# Editing a minibinder against ribulose-phosphate 3-epimerase

The target is a bacterial ribulose-phosphate 3-epimerase.

Target sequence: MPSAQRRKVAASILSADHAYLADQIKLVEEHVELIHIDCMDAHFVPVLSVGPVVVEAVRRVTALPLHCHLMVERPDALFEDFARAGADIVTSHVEAVEDPAKVVRKAGDLGMRAGLALNPETGVDAVVPHLESLDRVLVMSVHPGWAGQEFLDGALPKIEQVRREIDRQGLAVEVEVDGGINERTGPKCLEAGATVLAAASSIFKAARPGEAARRLAALAREES

Starting binder: GRLSFTAAESRRLRPRVVAFQREFMASGGKTNEEEEAAAEKVEDPELRELLPLPDPLDAAARQ

Predicted starting complex, target first:
């Protein structure tokens, strides 16, 4: 029998307390499937966040897959550094590259899986030609640039469009959603066809981050 | 507003979106409602077509 694609939670450390990052990850790691690391360069988005130095530190702390979301200009210029730091997946924004196929090939040449991300304004056609070579499509459900923004419902039809095209091509590509993910918005994304929920503040700003991660993971299992 | 942009259009507009976001943050802005209010003051017609950086479904429904 074919098995349903497993629904997953990624904990985005953007909202974690970085003075205690190892402890923060330990609170949640048994409840999530990936660590999501938001790398911002103060050029593609207005904020500077973290890079390969932090990725290397996270790699030492956890065995979970590391998904590095590169909100940066010229993301492929950094791929060697991310590979060396221990990234498993690197996702580049289609709005930051002229030749997505070249960027995806470079990630693979360096032993990483590749994703492509879409900002809210960007249409699904930007990723459709590349689906066969992707590990995932990352659908932004906020405009990238800082933590704590509210979920944009307009992401839902975009998730549905990407899901339909992946299914039409018979591909095993994840659909990850990032931005404003919580217990209310997560089920909507899963129903629309998302397979990975990336949550930051709903996990790490909760009174009990481990419990918050567990509840979100339970919702993902129920929607399967 | 438009429902979606090509990757090339989004890439070309990105620096202006970042400039808007940076000014919004510098003024103490945080919420989607506050961002919508700030976007109404944008004079650049191409940027205004993209802004407010809102739920595209809501923008289409208002047309």
């Amino acid at each position: 029998m074919p098995s349903a694609q497993r629904r997953k939670v990624a904990a985005s450390i953007l909202s974690a307390d970085h003075a205690y990052l190892a402890d923060q990850i330990k609170l949640v790691e048994e409840h999530v499937e990936l660590i999501h690391i938001d790398c911002m360069d103060a050029h593609f988005v207005p904020v500077l966040s973290v890079g390969p130095v932090v990725v290397e530190a996270v790699r030492r702390v956890t065995a979970l897959p590391l998904h590095c979301h590169l909100m940066v200009e010229r993301p492929d210029a950094l791929f060697e550094d991310f590979a060396r730091a221990g990234a498993d997946i690197v996702t580049s924004h289609v709005e930051a590259v002229e030749d997505p196929a070249k960027v995806v090939r470079k990630a693979g040449d360096l032993g990483m899986r590749a994703g492509l991300a879409l900002n809210p304004e960007t249409g699904v056609d930007a990723v459709v030609p590349h689906l066969e070579s992707l590990d995932r499509v990352l659908v932004m459900s906020v405009h990238p640039g800082w933590a704590g923004q509210e979920f944009l419902d307009g992401a839902l039809p975009k998730i549905e469009q990407v899901r339909r095209e992946i299914d039409r091509q018979g591909l095993a590509v994840e659909v990850e959603v990032d931005g404003g993910i919580n217990e209310r918005t997560g089920p909507k994304c899963l129903e629309a066809g998302a397979t990975v929920l990336a949550a930051a503040s709903s996990i790490f700003k909760a009174a009990r981050p481990g419990e918050a991660a567990r509840r979100l993971a339970a919702l993902a299992r129920e929607e399967s | 507003g438009r429902l979606s942009f090509t990757a090339a259009e989004s890439r070309r507009l990105r620096p202006r979106v970042v400039a808007f976001q940076r000014e919004f943050m510098a003024s103490g802005g945080k919420t989607n409602e506050e961002e919508e209010a700030a976007a109404e003051k944008v004079e650049d017609p191409e940027l205004r077509e993209l802004l407010p950086l809102p739920d595209p479904l809501d923008a289409a429904a208002r047309q």

All structures and binding outcomes here come from computation, not experimental measurement.

## Round 1

Problem: Is Arg14Lys+Arg22Lys+Met25Arg+Asn32Pro predicted to hold the target more firmly than the template (the best design so far, initially the starting binder)?

Solution: No, less firmly. In the template's first helix, Arg14 and Arg22 hydrogen-bond to the backbone of target Phe44 and Ala42 respectively, while Met25 rests on target Pro46 and Trp146. Binder Asn32 meets target Glu150. The variant cannot be placed reliably; shorter lysines and a charge beside nonpolar rings are plausible liabilities.

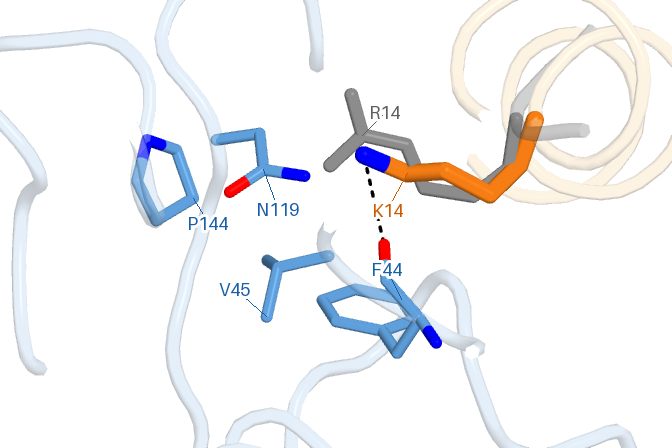
Arg14Lys is shown near target Phe44 and Val45, with the old side chain gray, the new one orange and target residues blue. Each close-up shows one of several predicted models, with close polar atoms joined by dashes; some don't hold up in repeat predictions, and the text doesn't count them.

## Round 2

Problem: Does Asn32Leu+Leu50Val+Asp55Leu+Pro56Arg make the modelled association less stable?

Solution: No, predicted stability is about the same, so the template stays. In the binder's second helix, Leu32 keeps target Glu150 and adds Leu152. In its third, Val50 still meets target Glu121, position 55 loses target Leu152, and position 56 has no lasting partner either way. Gain and loss may cancel.

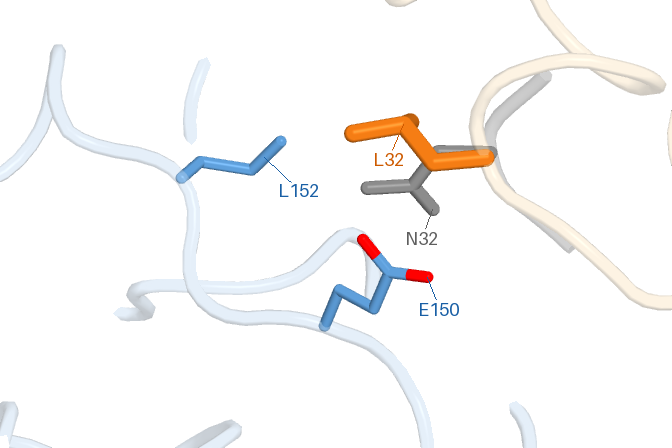
Asn32Leu is shown with target Glu150 and Leu152.

## Round 3

Problem: Would Ser10Tyr+Arg14Leu+Asn32Tyr+Leu53Gln tighten or loosen the predicted grip?

Solution: Loosen it greatly. Template Ser10 lies against target Glu95 and hydrogen-bonds to Thr122, while template Leu53 touches target His143. No dependable arrangement emerges for the variant. Tyrosine may crowd the serine's site, and leucine cannot supply binder Arg14's side-chain hydrogen bond, but neither effect is isolated.

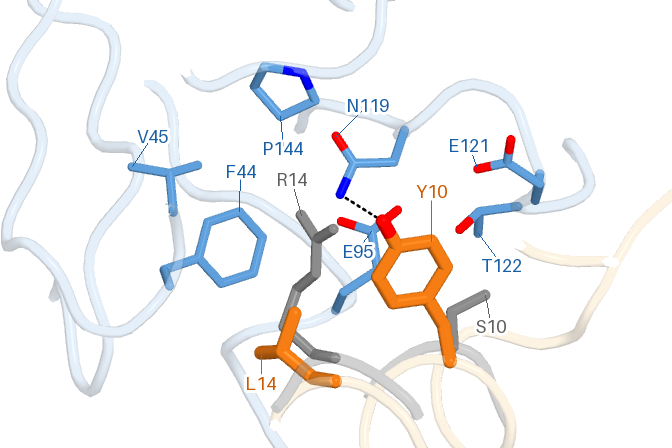
Ser10Tyr+Arg14Leu appears with target Phe44, Glu95 and Thr122.

## Round 4

Problem: How does Ser4Pro+Arg14Tyr+Leu53Phe+Asp55His affect the computed bound state?

Solution: It is predicted to be destabilised. Binder Tyr14 stays against target Phe44 but trades arginine's backbone hydrogen bond for one to target Glu73, and binder His55 loses target Leu152. These losses may outweigh the new contacts of binder Pro4, Phe53 and Arg11 with target Gly123, Glu121 and Val97 respectively.

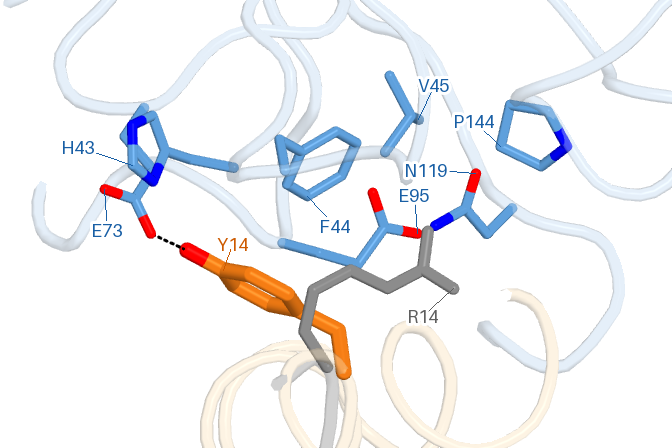
Arg14Tyr is drawn with target Phe44 and Glu73.

## Round 5

Problem: Is Asn32Asp+Glu35Phe+Asp55Tyr+Pro56Arg expected to leave the target more firmly bound?

Solution: Yes, far more firmly in the prediction, and this becomes the template. Binder Phe35 reaches target Trp146, where glutamate had no lasting contact. Binder Tyr55 keeps target Leu152 and adds packing and a hydrogen bond with His143. Binder Leu53 gains target Glu121, and binder Pro54 gains target Pro120 and His143. Binder Asp32 only grazes the target and Arg56 has no stable partner, so ring packing is a likely, though unisolated, explanation.

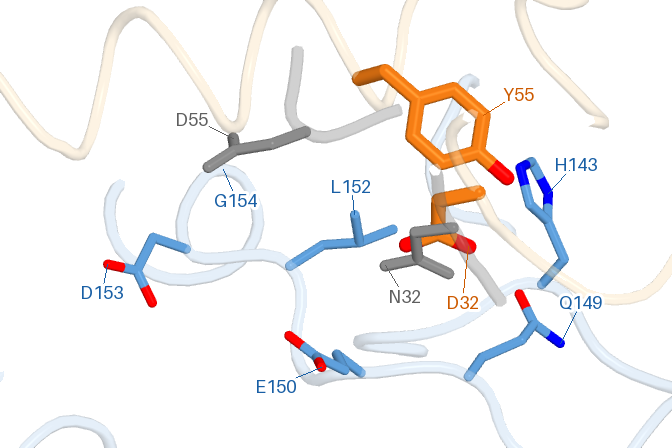
Asn32Asp+Asp55Tyr appears with target His143, Glu150 and Leu152.

## Round 6

Problem: Does Gln21Phe+Pro54Phe make the predicted association less stable?

Solution: Yes, far less stable. Template Gln21 fits against target Pro46 and Trp146, and template Pro54 against target Pro120 and His143. The variant's placement is uncertain. One or both phenylalanines may be too bulky for sites that are already occupied.

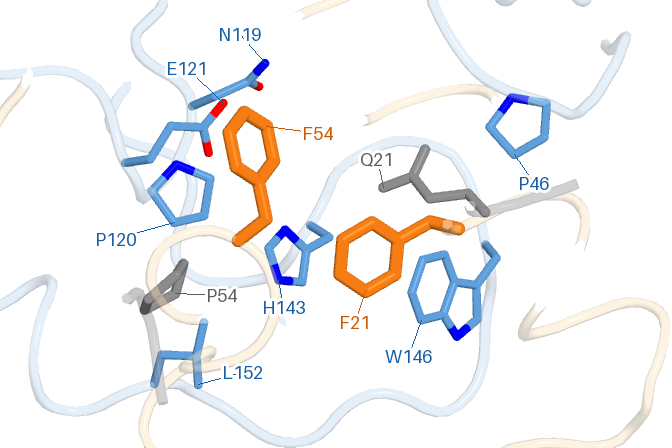
Gln21Phe+Pro54Phe is overlaid on the template's pose near target Pro46, Pro120, His143 and Trp146.

## Round 7

Problem: Would Phe5His+Phe35Glu+Leu50Tyr+Asp58Asn tighten or loosen the modelled grip?

Solution: Loosen it sharply. Binder Glu35 only brushes target Trp146. In the binder's opening loop, His5 keeps the backbone hydrogen bonds to target Glu121 and Gly123 but loses packing on Glu121. Binder Tyr50 gains a hydrogen bond to that glutamate, and Asn58 removes a like-charge pairing with target Asp153. Apparently neither compensates for losing both phenylalanines.

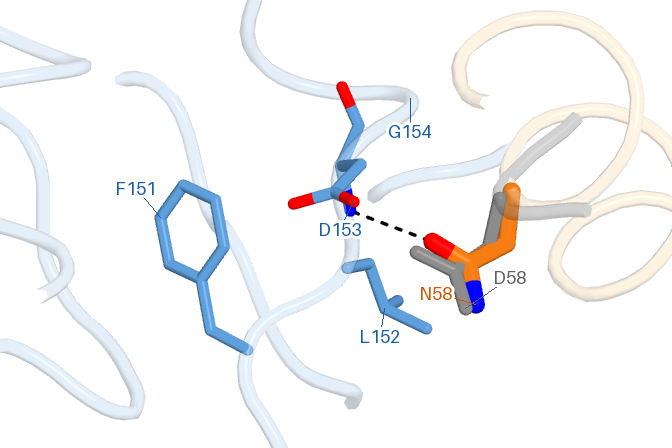
Asp58Asn is shown with target Leu152 and Asp153.

## Round 8

Problem: What is the predicted impact of Ser10Asp+Gln21His on the bound state?

Solution: The modelled complex is destabilised. Binder Asp10 loses serine's hydrogen bond to target Thr122 and brings negative charge close to target Glu95 and Glu121, suggesting repulsion. Binder His21 keeps target Trp146 but exchanges Pro46 for His143. Despite gains elsewhere, binder Phe5 loses its packing and Arg14 its bond to the target backbone.

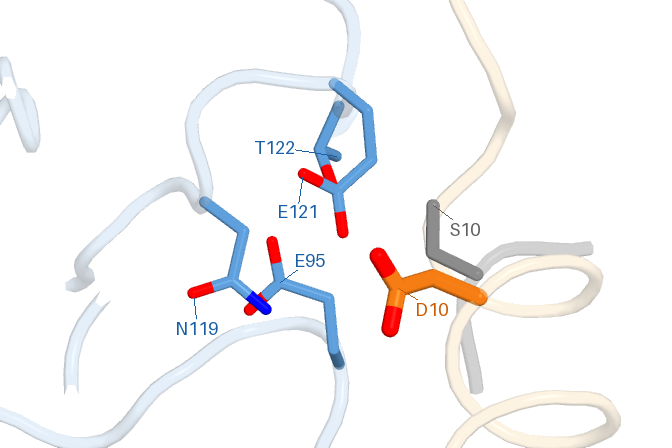
Ser10Asp is drawn with target Glu95, Glu121 and Thr122.

## Round 9

Problem: Is Arg11Val+Val18Ile predicted to bind more firmly than the template?

Solution: No, far less firmly. Binder Arg11 stretches across target Glu95, Val97 and Glu98, hydrogen-bonding to Val97's backbone; valine reaches only Glu95. Binder Ile18 keeps target Val45 but shifts from Pro46 to Phe44, and binder Ala7 and Leu53 lose target Val94 and Glu121 respectively. Arginine's reach and hydrogen bond probably matter, although isoleucine may share the blame.

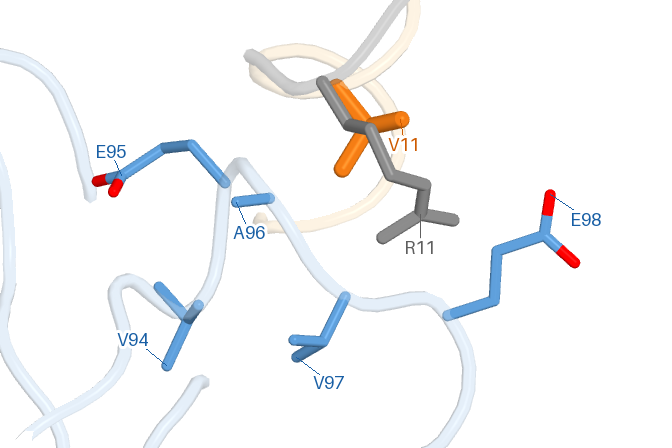
Arg11Val appears with target Glu95, Val97 and Glu98.

## Round 10

Problem: Does Arg11Leu+Tyr55Ser make the computed association less stable?

Solution: Yes, predicted stability falls steeply. Binder Leu11 covers target Glu95 through Glu98 but cannot make arginine's hydrogen bond. Binder Ser55 gives up target His143 and Leu152, presumably being too short, and binder Phe5 no longer leans on target Glu121. Either edit could dominate.

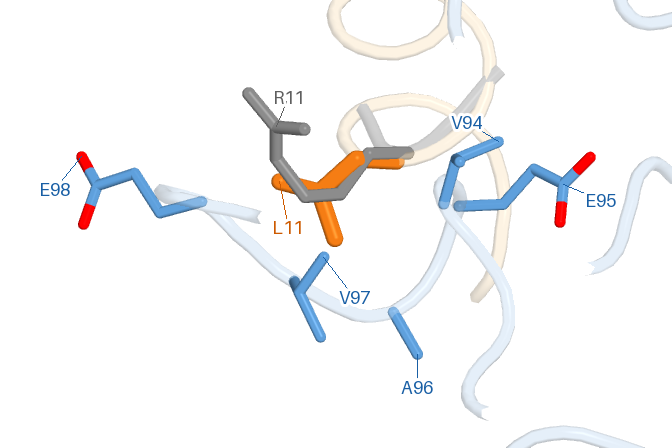
Arg11Leu is shown with target Val94 through Glu98.

## Round 11

Problem: Would Phe5Tyr+Thr6Gly tighten or loosen the predicted grip?

Solution: Likely neither, and the template stays. Binder Tyr5 preserves both the packing on target Glu121 and the backbone hydrogen bonds to Glu121 and Gly123, suggesting that either six-membered ring serves. Binder position 6 only skims target Thr122 before and after.

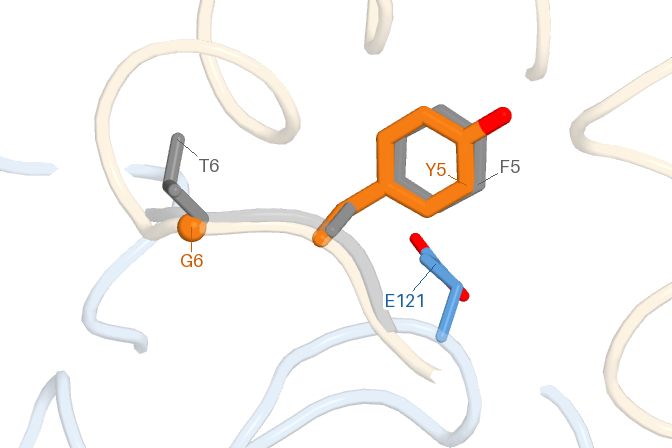
Phe5Tyr+Thr6Gly is drawn with target Glu121.

## Round 12

Problem: How does Ser10Asp+Arg16Lys+Tyr55Asp+Arg56Pro affect the modelled bound state?

Solution: It is predicted to be strongly destabilised. With no trustworthy placement, the explanation rests on earlier contacts. Binder Asp10 would again face the target's glutamates, and Asp55 removes the ring that lay against target His143 and Leu152. Template Arg16 and Arg56 have no persistent target contacts, though indirect effects remain possible.

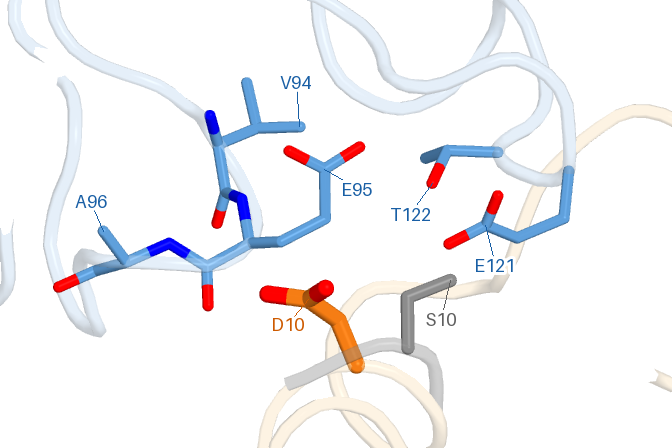
Ser10Asp is overlaid on the template's pose near target Glu95, Glu121 and Thr122.

## Round 13

Problem: Is Leu3Gln+Leu50Ile expected to hold the target more firmly than the template?

Solution: Yes, predicted binding is firmer, and both edits enter the template. Binder position 3 has no lasting target contact with either side chain, and Ile50 meets target Glu121 as leucine did. The contacts do not explain the gain.

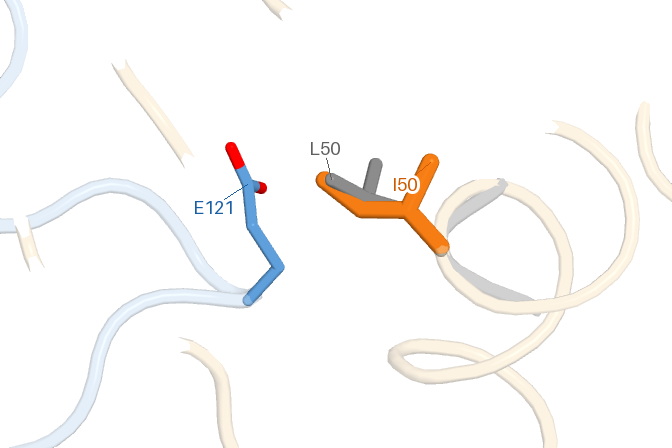
Leu50Ile appears with target Glu121.

## Round 14

Problem: Does Arg14Val+Ala61Leu make the modelled association less stable?

Solution: Yes, predicted stability drops. Binder Val14 still touches target Phe44 but loses the hydrogen bond to its backbone. Binder Leu61 keeps target Asp153 and adds Pro157, while binder Arg62 loses Asp153. The missing hydrogen bond is a plausible cause, as with tyrosine in round 4.

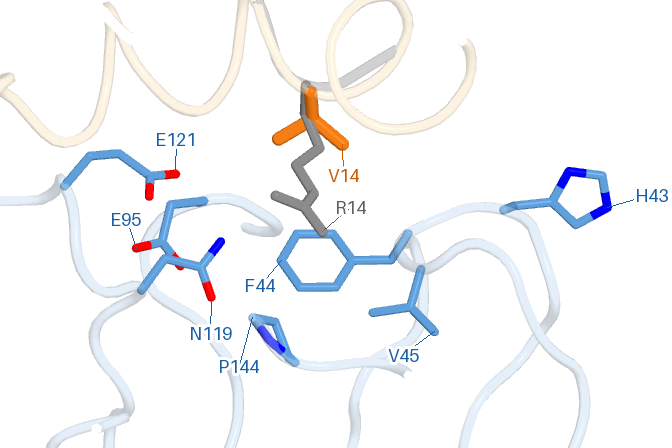
Arg14Val is shown with target Phe44 and Glu121.

## Round 15

Problem: Would Ser4Ala+Pro52Leu tighten or loosen the computed grip?

Solution: Tighten it, so this becomes the template. Binder position 4 still only grazes target Glu121 through Gly123, and binder position 52 still lacks a stable partner. Elsewhere, binder Phe24 gains target Trp146, binder Pro54 gains target Glu121, and binder Asp32 escapes a like-charge approach to target Glu150. The benefit seems indirect; removing a proline may let the third helix settle differently.

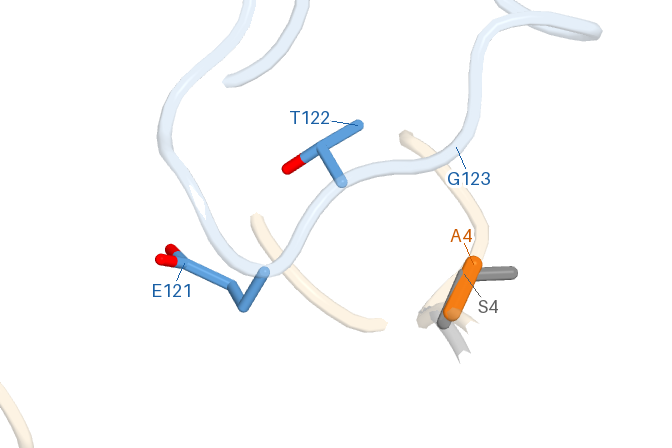
Ser4Ala is drawn with target Glu121, Thr122 and Gly123.

## Round 16

Problem: What is the predicted impact of Asp32Pro+Tyr55Phe on the bound state?

Solution: Its computed stability is essentially unaltered, and the template stays. Binder Asp32 touches target Gln149 and hydrogen-bonds to Glu150's backbone, whereas proline only brushes target Gly148. Binder Tyr55 rests on target His143 and Leu152, whereas phenylalanine just grazes His143. The contacts leave it unclear why these losses cost so little.

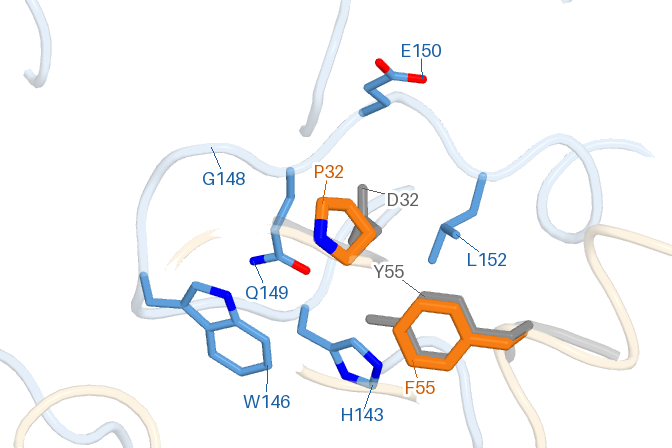
Asp32Pro+Tyr55Phe appears with target His143, Gly148, Glu150 and Leu152.

## Round 17

Problem: Is Asp32Asn+Glu36Arg predicted to leave the target more firmly bound?

Solution: No, about as firmly, so neither edit is kept. Binder Asn32 touches and hydrogen-bonds to target Glu150, while binder position 36 makes no lasting contact either way. Binder Gln21 loses target Pro46, and binder Phe24 and Phe35 lose target Trp146, suggesting that these contacts are dispensable or compensated here.

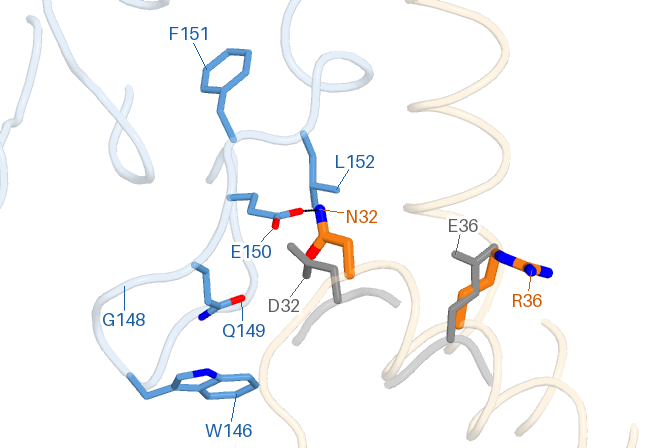
Asp32Asn+Glu36Arg is shown with target Trp146, Gln149 and Glu150.

## Round 18

Problem: Does Ser10Arg+Arg11Val make the computed association less stable?

Solution: Yes, it is predicted to be far less stable. Binder Arg10 touches target Glu95 and Thr122 without serine's hydrogen bond, and binder Val11 scarcely reaches arginine's former partners. Binder Phe5 loses its packing and its backbone bonds to target Glu121 and Gly123. Binder Arg62's new salt bridge to target Asp153 and binder Ala61's contact with target Pro157 apparently cannot compensate.

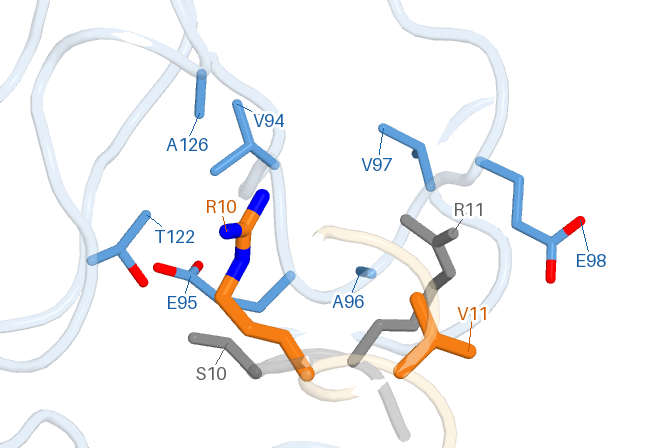
Ser10Arg+Arg11Val is drawn with target Glu95, Val97, Glu98 and Thr122.

## The best design and what the target wants

The best design is the round 15 template, predicted to bind far better than the start. It carries Leu3Gln+Ser4Ala+Asn32Asp+Glu35Phe+Leu50Ile+Pro52Leu+Asp55Tyr+Pro56Arg.

Final binder: GRQAFTAAESRRLRPRVVAFQREFMASGGKTDEEFEAAAEKVEDPELREILLLPYRLDAAARQ

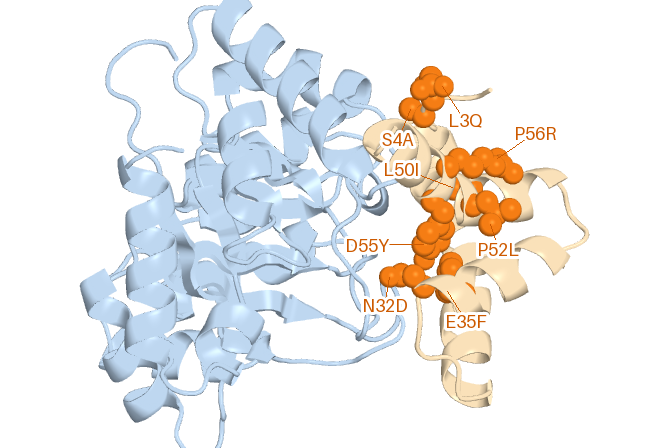
The final complex shows the target in pale blue and the binder in pale orange, with side chains that differ from the start as orange spheres.

Because every round combines edits, single-position preferences are inferences. The predictions favor phenylalanine or tyrosine at binder position 5, with its backbone paired to target Glu121 and Gly123. On the binder's first helix they favor small, neutral Ser10 beside target Thr122, and arginines at 11 and 14, long enough to hydrogen-bond to the backbone of target Val97 and Phe44. They also favor keeping binder Val18, Gln21, Arg22 and Met25 around target Pro46.

Further along, the largest predicted gain includes binder Phe35 against target Trp146 and binder Tyr55 against target His143 and Leu152, with phenylalanine apparently tolerated at 55. Binder Ile50 and Leu52 accompany further gains, while position 32 accepts varied side chains.

The predictions disfavor designs with acidic or bulky residues at binder position 10, replacements for Arg11 or Arg14, phenylalanines at both 21 and 54, or small polar or acidic residues in place of the rings at 35 and 55.